# Substitutions in a minibinder for a lipocalin-like protein

A lone phenylalanine, the only aromatic residue at the site, sits among methionines and polar side chains on the target, a lipocalin-like domain-containing protein. The structures and binding effects described here are a prediction model's best guesses, and none was measured.

Target sequence: MKSTYLAMAVLGTAVATMAATPPTDFSGIWEFDAAQSKNVGMMGQAKITTTITQSKTEVIVDDASVFNGEAGQQHTVYDLEGKPTPNTLVMAGPATARSHWDGTRLVTEWESAGSIAGTTVKRTETRYLSADGRTMFVESSRAGREPMVMVFDREK

Starting binder, 81 residues: SDLAAFIDALKGQAIAYIFQRRYRDLAEFFRKIERGEPLSPEEKARLVRALRMLAQFLAERGDLTPEIARIVRRLIEEYSQ

Predicted starting complex, target first:
Amino acid sequence: MKSTYLAMAVLGTAVATMAATPPTDFSGIWEFDAAQSKNVGMMGQAKITTTITQSKTEVIVDDASVFNGEAGQQHTVYDLEGKPTPNTLVMAGPATARSHWDGTRLVTEWESAGSIAGTTVKRTETRYLSADGRTMFVESSRAGREPMVMVFDREK
Amino acid sequence: SDLAAFIDALKGQAIAYIFQRRYRDLAEFFRKIERGEPLSPEEKARLVRALRMLAQFLAERGDLTPEIARIVRRLIEEYSQ
């Protein structure tokens, strides 16, 4: 039996929420461009199509991949107003996305439970567009190392 | 268990979905191992293939620590027999 009930939610502050136009619109159908990507290793052999639907308050990402002849799929939802958003990731299972804007870049902290009771697994993701809006970059930060940078070209 | 540490390193990776089948294999075989069930020769081969591929992925990401590398190597040796 695992138990991590040490802390209560400390307080709720009612904050008036204003739905502003997001600084970046990621909507579209995007194809992975391995040749322009950095630090992707064997993933450079994958075919990945990322379909993004965005509203003022959400980004919905549908990833579809083929790697070594095998299909992969993942559906993720990001809240653009700073609310933690529950997701289910392929490998990590239940996970929480917390996003904020750094200028025109969408920075997301992902958190999930580790396999050992009471532990967590965290990572940082940064998503942004080229100036002409035809290229999307998804960076995964790694302490003390160059990030992995996945590059996607707009298909539509 | 030893597989738990390896799985946690993989959970930290941004694009684990491209290895969806390999993760499913690991989860299935991890469950059997915990229950004390034997693996068939075909299941052992699939486990070893998953361990090799995903360990290489972690190494390319700089996330295959010496501790995890030793765990994976020992498991590959155990299930390659």
């Amino acid at each position: 039996m695992k138990s991590t009930y040490l802390a209560m939610a400390v307080l709720g502050t009612a904050v008036a929420t204003m739905a502003a136009t997001p600084p970046t619109d990621f909507s579209g159908i995007w194809e992975f461009d391995a040749a322009q990507s950095k630090n992707v290793g064997m993933m450079g052999q994958a075919k990945i199509t990322t379909t993004i639907t965005q509203s003022k308050t959400e980004v919905i990402v549908d990833d579809a991949s083929v790697f070594n002849g095998e299909a992969g799929q993942q559906h993720t939802v990001y809240d653009l107003e700073g609310k933690p958003t529950p997701n289910t990731l392929v490998m990590a299972g239940p996970a929480t996305a917390r996003s904020h804007w750094d200028g025109t870049r969408l920075v997301t902290e992902w958190e999930s439970a580790g396999s050992i009771a009471g532990t967590t697994v965290k990572r940082t993701e940064t998503r942004y567009l080229s100036a002409d809006g035809r290229t999307m970059f998804v960076e995964s930060s790694r302490a003390g190392r160059e990030p992995m940078v996945m590059v996607f070209d707009r298909e539509k | 268990s030893d597989l738990a540490a390896f799985i946690d390193a993989l959970k930290g990776q941004a694009i684990a979905y491209i290895f969806q089948r390999r993760y499913r294999d690991l989860a299935e075989f991890f469950r059997k191992i915990e229950r004390g069930e034997p693996l068939s020769p075909e299941e052992k081969a699939r486990l070893v293939r998953a361990l090799r591929m995903l360990a290489q992925f972690l190494a390319e990401r700089g996330d295959l620590t010496p501790e995890i590398a030793r765990i994976v190597r020992r498991l590959i040796e155990e299930y390659s027999q």

The binder approached through its first three helices and adjoining loops. Each mutant was made from, and compared with, the best design up to that point, called the working design. Substitutions always refer to the binder.

## G12E+A14Y+I18F+Q56F

Gly12 and Ala14, where helix 1 runs into a loop, grazed target Arg123. Ile18 in helix 2 packed against target Met43, Ile48 and Ser65, and Gln56 in helix 3 against Met42.

This mutant was predicted to impair binding severely. Tyr14 reached target Leu89, Phe18 traded Ser65 for Ala46, and binder Ile15 lost its methionine contacts, suggesting that the added bulk displaced the loop.

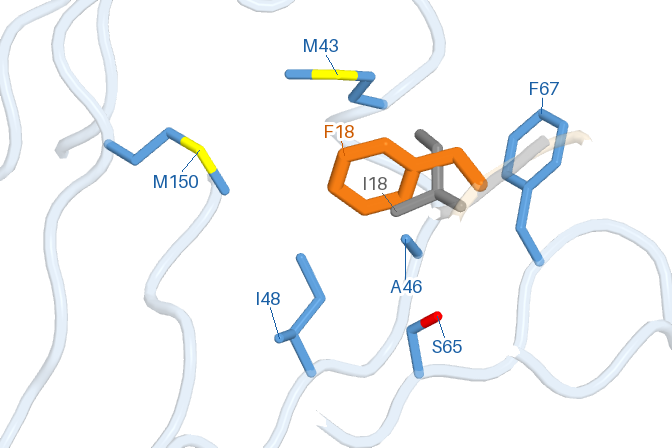
I18F near target Met43, Ala46 and Ile48, with the old side chain gray, the new one orange and target residues blue. These views use one predicted model apiece and draw its polar contacts as dashes; the text counts only contacts that most of the models share.

## Y17Q+I18F+F19R+R61E

In helix 2, Tyr17 lay against target Ile48, Asp63, Ser65, Gln74 and Val90, Ile18 against Met43, and Phe19 against Met42 and Phe67. Arg61 in helix 3 contacted target Arg142 and Met148.

Predicted binding fell sharply, and the mutant could not be placed reliably on the target. Replacing two aromatic rings with polar groups plausibly removed much of the hydrophobic packing.

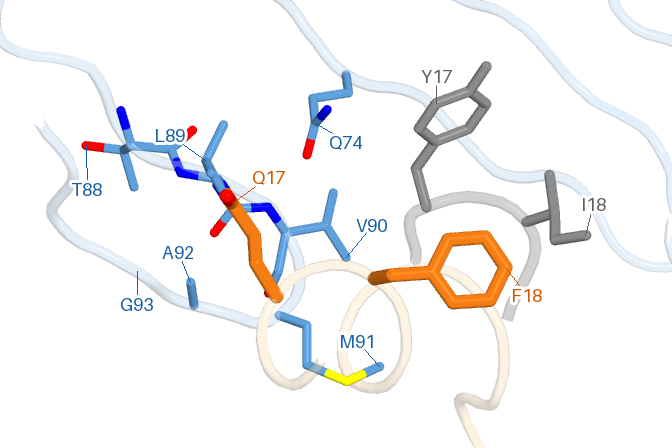
Y17Q and I18F near target Gln74, Val90 and Met91, overlaid on the working design's pose.

## K11Q+A14R+Y17W+E60Q

Lys11 in helix 1 and Glu60 in helix 3 hydrogen-bonded to the backbones of target Ala113 and Met42, respectively. Ala14 skimmed target Arg123, and Tyr17 bridged Ile48 and Val90.

The combination was predicted to impair binding greatly. Gln60 kept its bond, but Gln11 did not, and Trp17 left target Ile48. Arg14 paired with target Glu125 but approached the like-charged Arg127. The larger side chains may have fitted poorly despite their new contacts.

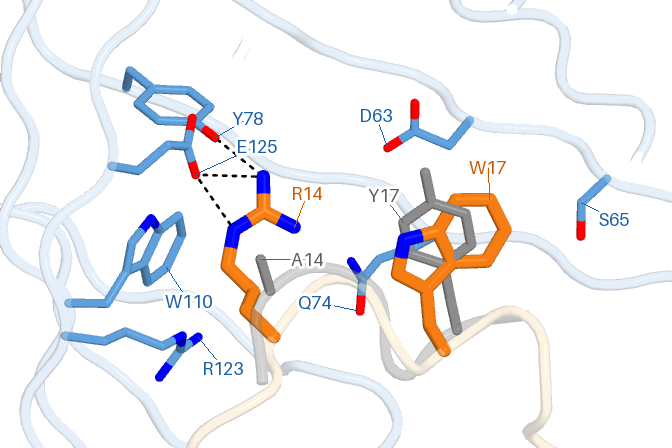
Y17W and A14R among target Asp63, Gln74, Trp110 and Glu125.

## K11R+Y17R+R22S

Lys11 touched target Met91, Ala92 and Val121, Tyr17 touched Ile48 and Val90, and Arg22 in helix 2 formed a salt bridge with target Glu70.

A large loss of binding was predicted. Arg11 retained most contacts, while Ser22 made none. Arg17 paired with target Asp63 but left Ile48 and Val90, so a salt bridge was apparently a poor exchange for the ring's packing.

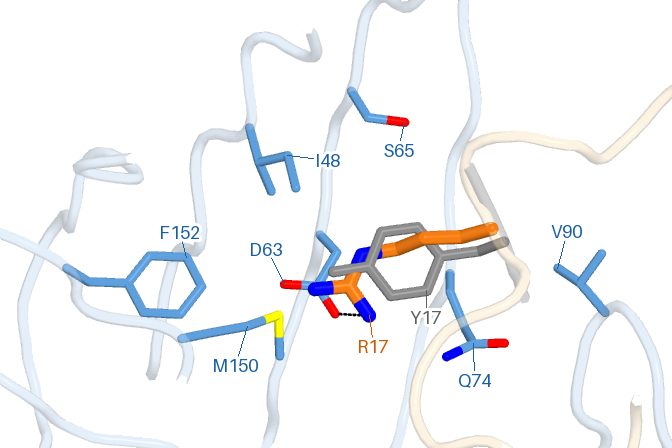
Y17R near target Ile48, Asp63, Gln74 and Val90.

## L10I+I18A+R22Q

Leu10 in helix 1 rested on target Met91, Ile18 on Met43, Ile48 and Ser65, and Arg22 paired with Glu70.

These substitutions were predicted to impair binding. Ile10 and Gln22 had no lasting target contact, and Ala18 reached only Met43. Lost hydrophobic packing at positions 10 and 18 was a likely cause.

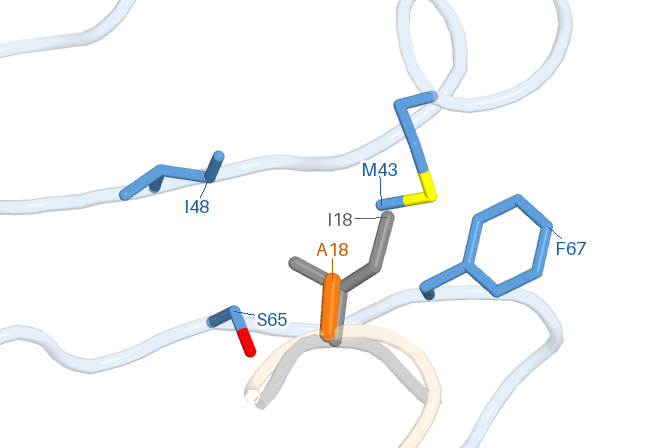
I18A facing target Met43, Ile48, Ser65 and Phe67.

## I15N+A16G+R22Q+L26V

Loop residue Ile15 packed against target Met43, Met148 and Met150. In helix 2, Ala16 brushed target Met91, Arg22 paired with Glu70, and Leu26 had no steady partner.

The mutant was predicted to improve binding and became the working design. Asn15 retained target Met43 and Met150, while binder Ile18 gained Phe67 and Phe19 gained Met43 and Met91. Asparagine and glycine suit tight turns and perhaps let helix 2 settle more closely. The Glu70 salt bridge was evidently dispensable.

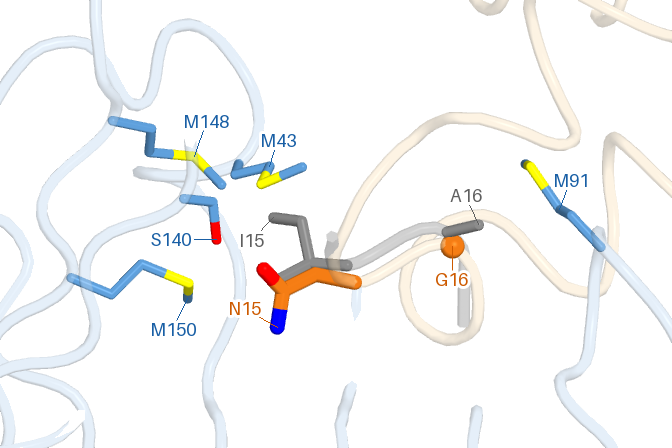
I15N and A16G near target Met43, Met91, Met148 and Met150.

## Q13N+F57L+E60Q+D63N

Loop residue Gln13 grazed target Arg123. In helix 3, Phe57 packed on target Met43 and Glu60 on Gly41 and Met42. Just beyond, binder Asp63 formed salt bridges with target Arg142 and Arg145.

Binding was predicted to suffer badly. Leu57 only brushed target Met42, Gln60 lost its hydrogen bond to that residue, and Asn63 lost the salt bridges. Helix 3 had probably loosened from the methionines.

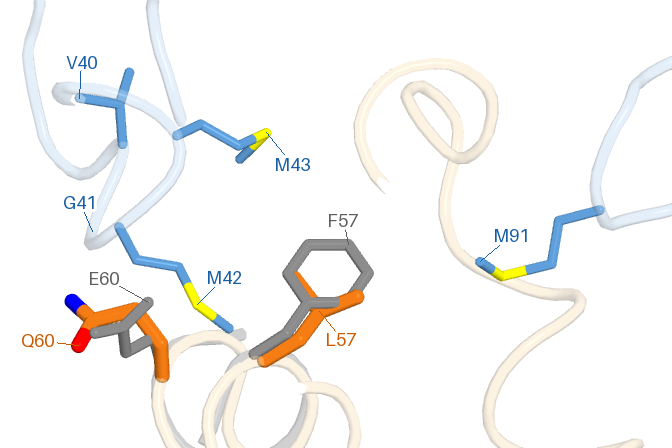
E60Q and F57L beside target Gly41, Met42 and Met43.

## Q20N+R21Q+F57L+E60G

In helix 2, Gln20 hydrogen-bonded to the backbone of target Gln73 and Arg21 leaned on Glu70. Phe57 touched target Met43, and Glu60 bonded to the Met42 backbone.

The prediction was for much weaker binding. All four replacements were shorter and made only glancing contact. Asn20, a methylene shorter than glutamine, presumably could no longer reach the target backbone.

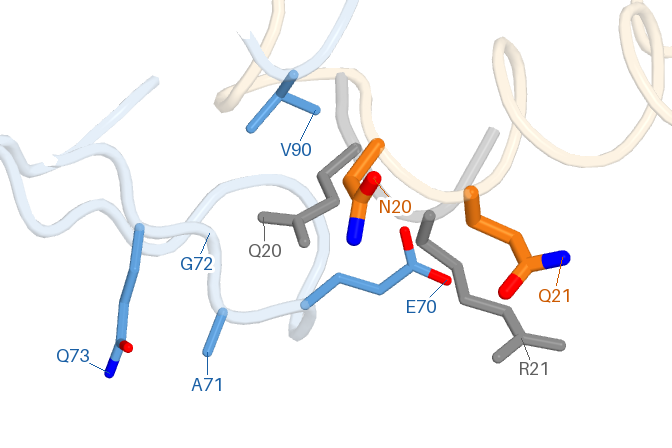
Q20N and R21Q near target Glu70, Gly72, Gln73 and Val90.

## Y17T+R21E+Q56S

Tyr17 spanned the target surface from Ile48 to Val90, Arg21 touched Glu70, and Gln56 touched Met42.

Together the changes were predicted to impair binding heavily. Thr17 kept only target Asp63 and Ser65, Ser56 scarcely reached Met42, and Glu21 sat beside the like-charged Glu70. Both lost packing and repulsion may have contributed.

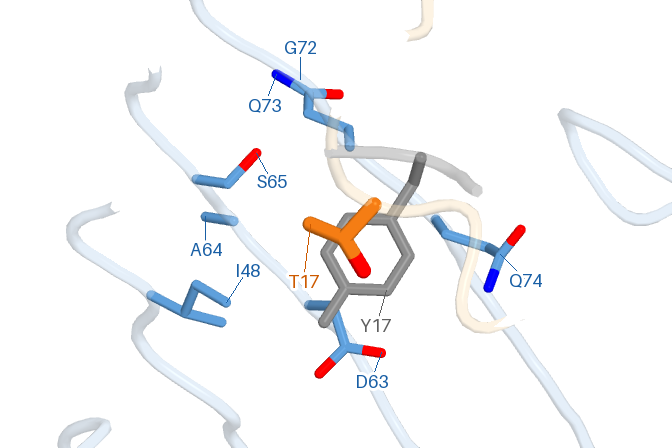
Y17T near target Ile48, Asp63, Ser65 and Gln74.

## L10Y+A14I+G16E+F19V

Leu10 packed on target Met91, which Gly16 grazed, and Ala14 on Arg123. Phe19 contacted target Met42, Met43, Phe67 and Met91.

Computed binding dropped steeply. Tyr10 lost its contact, Glu16 lay against target Met91, and Ile14 shifted toward Trp110. Val19 kept only target Phe67, probably being too short to reach the methionines as well.

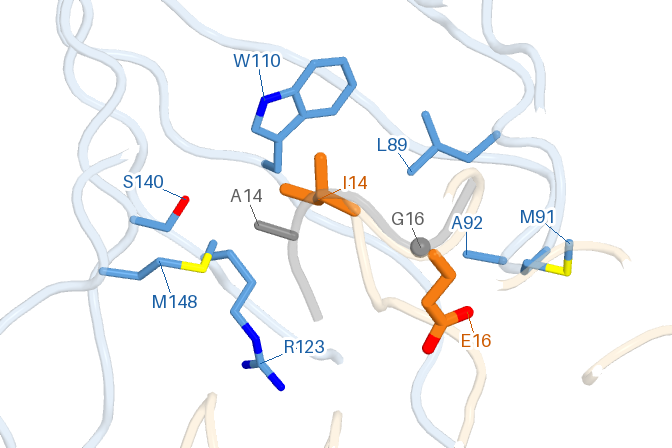
A14I and G16E near target Met91, Trp110 and Arg123.

## D8E+I18A+R61K

Asp8 in helix 1 hydrogen-bonded to target Ser115. Ile18 packed on target Met43, Ile48 and Phe67, while Arg61 bonded to the Asn39 backbone and touched Val40.

This set was predicted to impair binding. Glu8 and Lys61 preserved the hydrogen bonds, though the Val40 contact disappeared. Ala18 again reached only target Met43, making its small size the likelier problem.

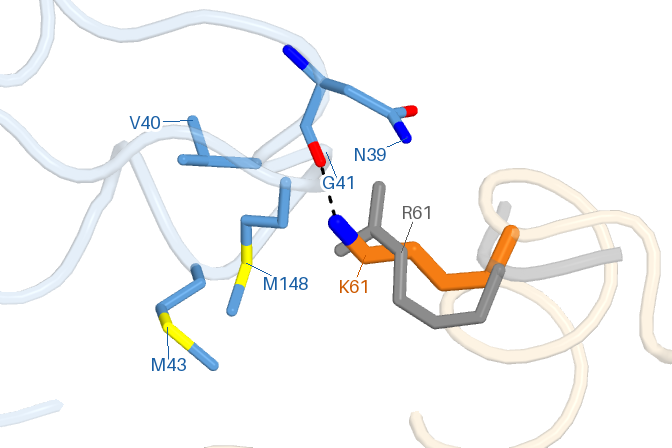
R61K beside target Asn39, Val40 and Gly41.

## A4S+G12K+I18Y+R61A

In helix 1, Ala4 skimmed target Ser115 and Gly12 skimmed Val121. Ile18 touched target Met43, Ile48 and Phe67, and Arg61 touched Asn39 and Val40.

Weaker binding was predicted. Ser4 and Lys12 gained contacts, but Tyr18 left target Ile48, Ala61 lost its hydrogen bond, and binder Asp63 lost its salt bridges. An aromatic ring may have been too bulky at position 18.

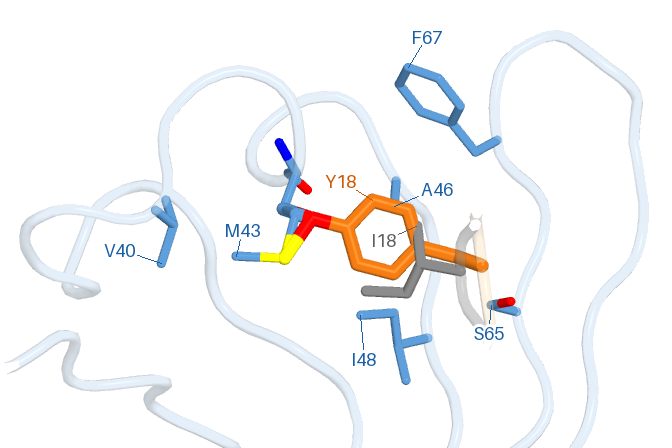
I18Y among target Met43, Ile48, Ser65 and Phe67.

## D8N+I18V+M53I

Asp8 bonded to both the backbone and side chain of target Ser115. Ile18 packed on target Met43, Ile48 and Phe67, and Met53 in helix 3 on Met42 and Phe67.

The trio was predicted to improve binding and was carried into the working design. Asn8 kept the backbone bond, Val18 kept target Met43 and Phe67, and Ile53 kept both partners. Compact branched side chains may pack with less loss of flexibility, but the contacts did not clearly explain the gain.

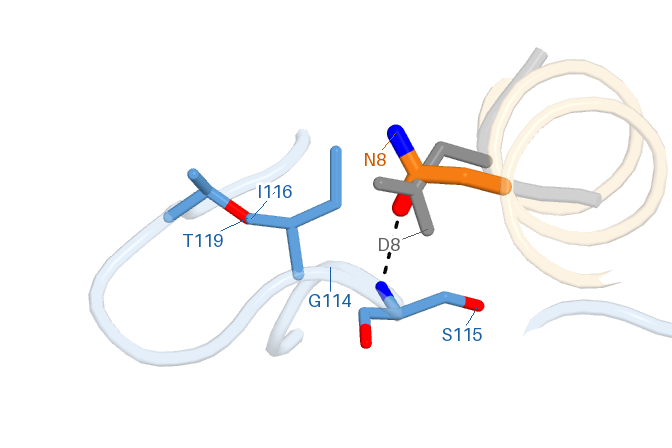
D8N beside target Gly114, Ser115 and Ile116.

## K11A+Y17A+Y23H+L54F

Lys11 touched target Ala92, and Tyr17 still stretched from Ile48 to Val90. Tyr23 in helix 2 hydrogen-bonded to the backbone of target Met91, a residue that Leu54 in helix 3 grazed.

The mutant was predicted to impair binding. Ala11 and His23 preserved their contacts, and Phe54 packed on target Met91. Ala17 gave up the ring's broad packing, the most likely cost.

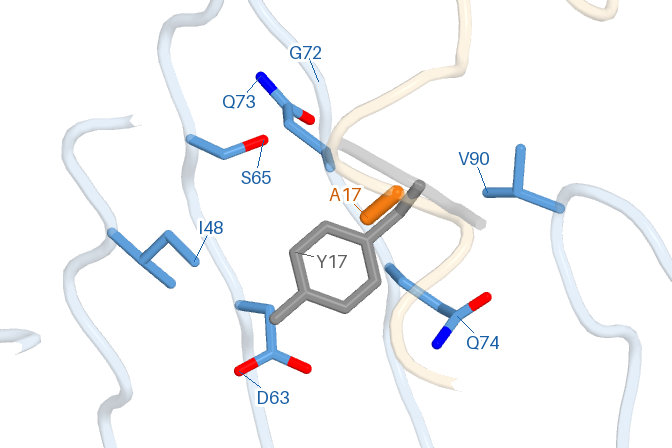
Y17A facing target Ile48, Ser65, Gln73 and Val90.

## L10P+A14D+N15D+Y17F

Leu10 rested on target Met91, Ala14 on Arg123, Asn15 on Met43 and Met150, and Tyr17 on the patch around Gln74.

Predicted binding declined. Phe17 kept tyrosine's partners and Asp14 paired with target Arg142, but Asp15 left the methionines and approached target Asp63. Binder Asn8 also detached, perhaps because proline distorted helix 1. These disruptions seemed likelier causes than the missing hydroxyl.

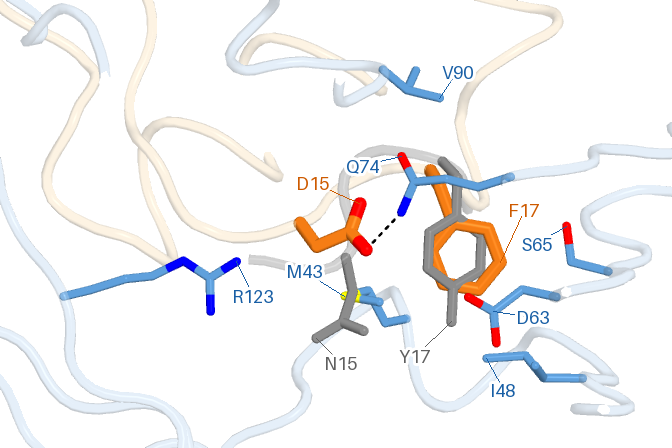
Y17F and N15D near target Met43, Asp63, Gln74 and Val90.

## A5I+G12D+A14D

Ala5 in helix 1 had no steady target contact, Gly12 grazed target Val121 and Arg123, and Ala14 packed on Arg123.

Binding was predicted to stay about the same, and the working design was retained. Asp12 bonded to target Ser115 and Asp14 formed a salt bridge with Arg123. Lost packing at binder positions 8, 11 and 15 may have offset these gains.

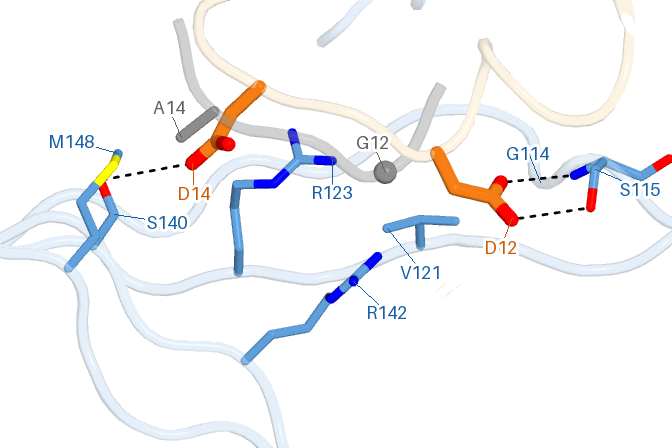
G12D and A14D near target Ser115, Arg123, Ser140 and Arg142.

## Q13L+R21A+D63V

Gln13 brushed target Arg123, Arg21 touched Glu70, and binder Asp63 paired with target Arg142.

Little change in binding was predicted, so these were not adopted. Ala21 still touched target Glu70, while Val63 lost the salt bridge. Neither binder charge appeared essential, perhaps because water competes well for such partners.

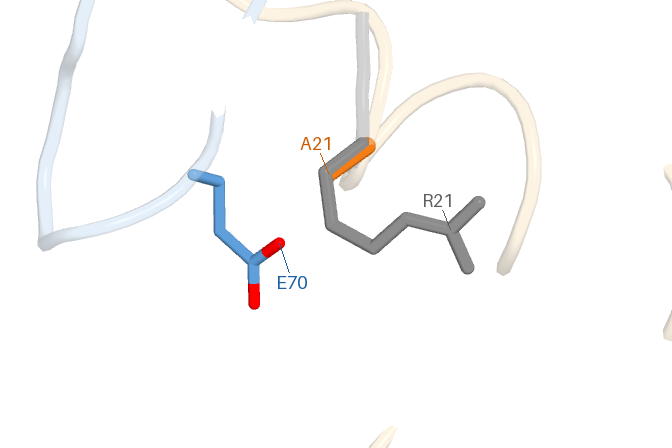
R21A beside target Glu70.

## A14M+F19Y+I53Y+Q56Y

Ala14 touched target Arg123. Phe19, Ile53 and Gln56 all packed on target Met42, with Phe19 and Ile53 also on Phe67.

These enlargements were predicted to impair binding drastically. Met14 reached target Leu89 and Trp110, but binder Asn15 lost its methionine contacts, Tyr19 left Met43, and Tyr53 disengaged. Crowding probably pushed neighboring residues out of place.

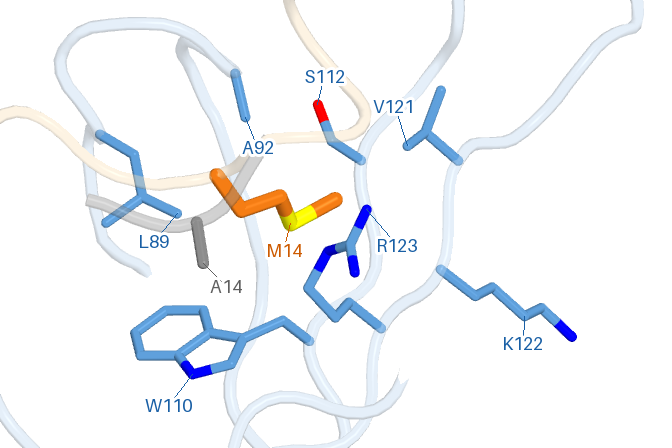
A14M among target Leu89, Trp110, Val121 and Arg123.

## K11E+V18P+F19Y

Lys11 touched target Ala92, Val18 touched Met43 and Phe67, and Phe19 touched both of those and Met42.

A loss of binding was predicted. Glu11 and Tyr19 gained hydrogen bonds to the target backbone, yet Pro18 left Phe67 and binder residues 14 and 15 lost their packing. Proline may have reshaped the start of helix 2.

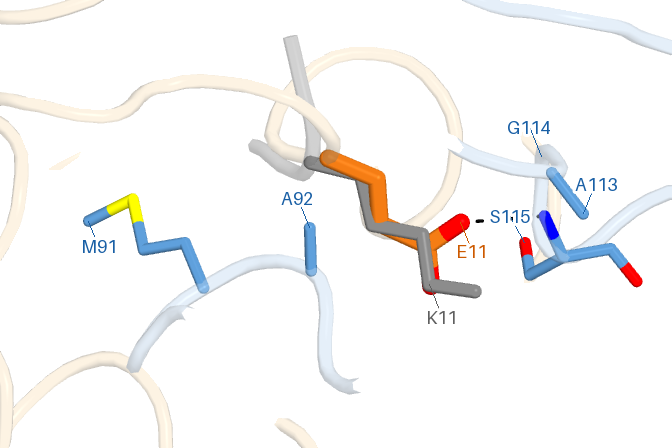
K11E near target Ala92, Gly114 and Ser115.

## The final design

The best design overall carried D8N+I15N+A16G+I18V+R22Q+L26V+M53I. It had a confidently modelled interface and was predicted to bind better than the start.

Final sequence: SDLAAFINALKGQANGYVFQRQYRDVAEFFRKIERGEPLSPEEKARLVRALRILAQFLAERGDLTPEIARIVRRLIEEYSQ

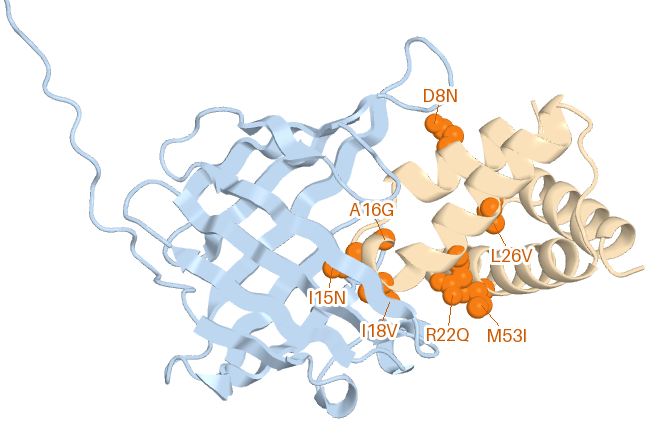
The final complex, with the target pale blue, the binder pale orange and side chains that differ from the start as orange spheres.

## What this target wants from a binder

Substitutions always came in groups, so preferences at single positions remain inferences. The predictions favored close hydrophobic packing around target Met42, Met43 and Phe67, supplied by aromatic Phe19 and Phe57 and compact, branched Val18 and Ile53. Binder Tyr17 covered the patch between target Ile48 and Val90, and every mutant replacing it fared worse, although phenylalanine kept its contacts. Leu10 and Tyr23 added packing on target Met91.

The favored polar residues reached the target backbone: Asn8 to Ser115, Gln20 to Gln73 and Glu60 to Met42. The turn into helix 2 did best with small residues, namely Ala14, Asn15 and Gly16, and position 14 could also accept aspartate.

The predictions disfavored bulk at position 14, alanine or aromatics at 18, proline at 10 or 18, shortening at 19, 20 or 57, and acids placed beside target Asp63 or Glu70. Salt bridges could be gained or lost with little predicted benefit or harm, and appeared to be a poor trade for hydrophobic packing.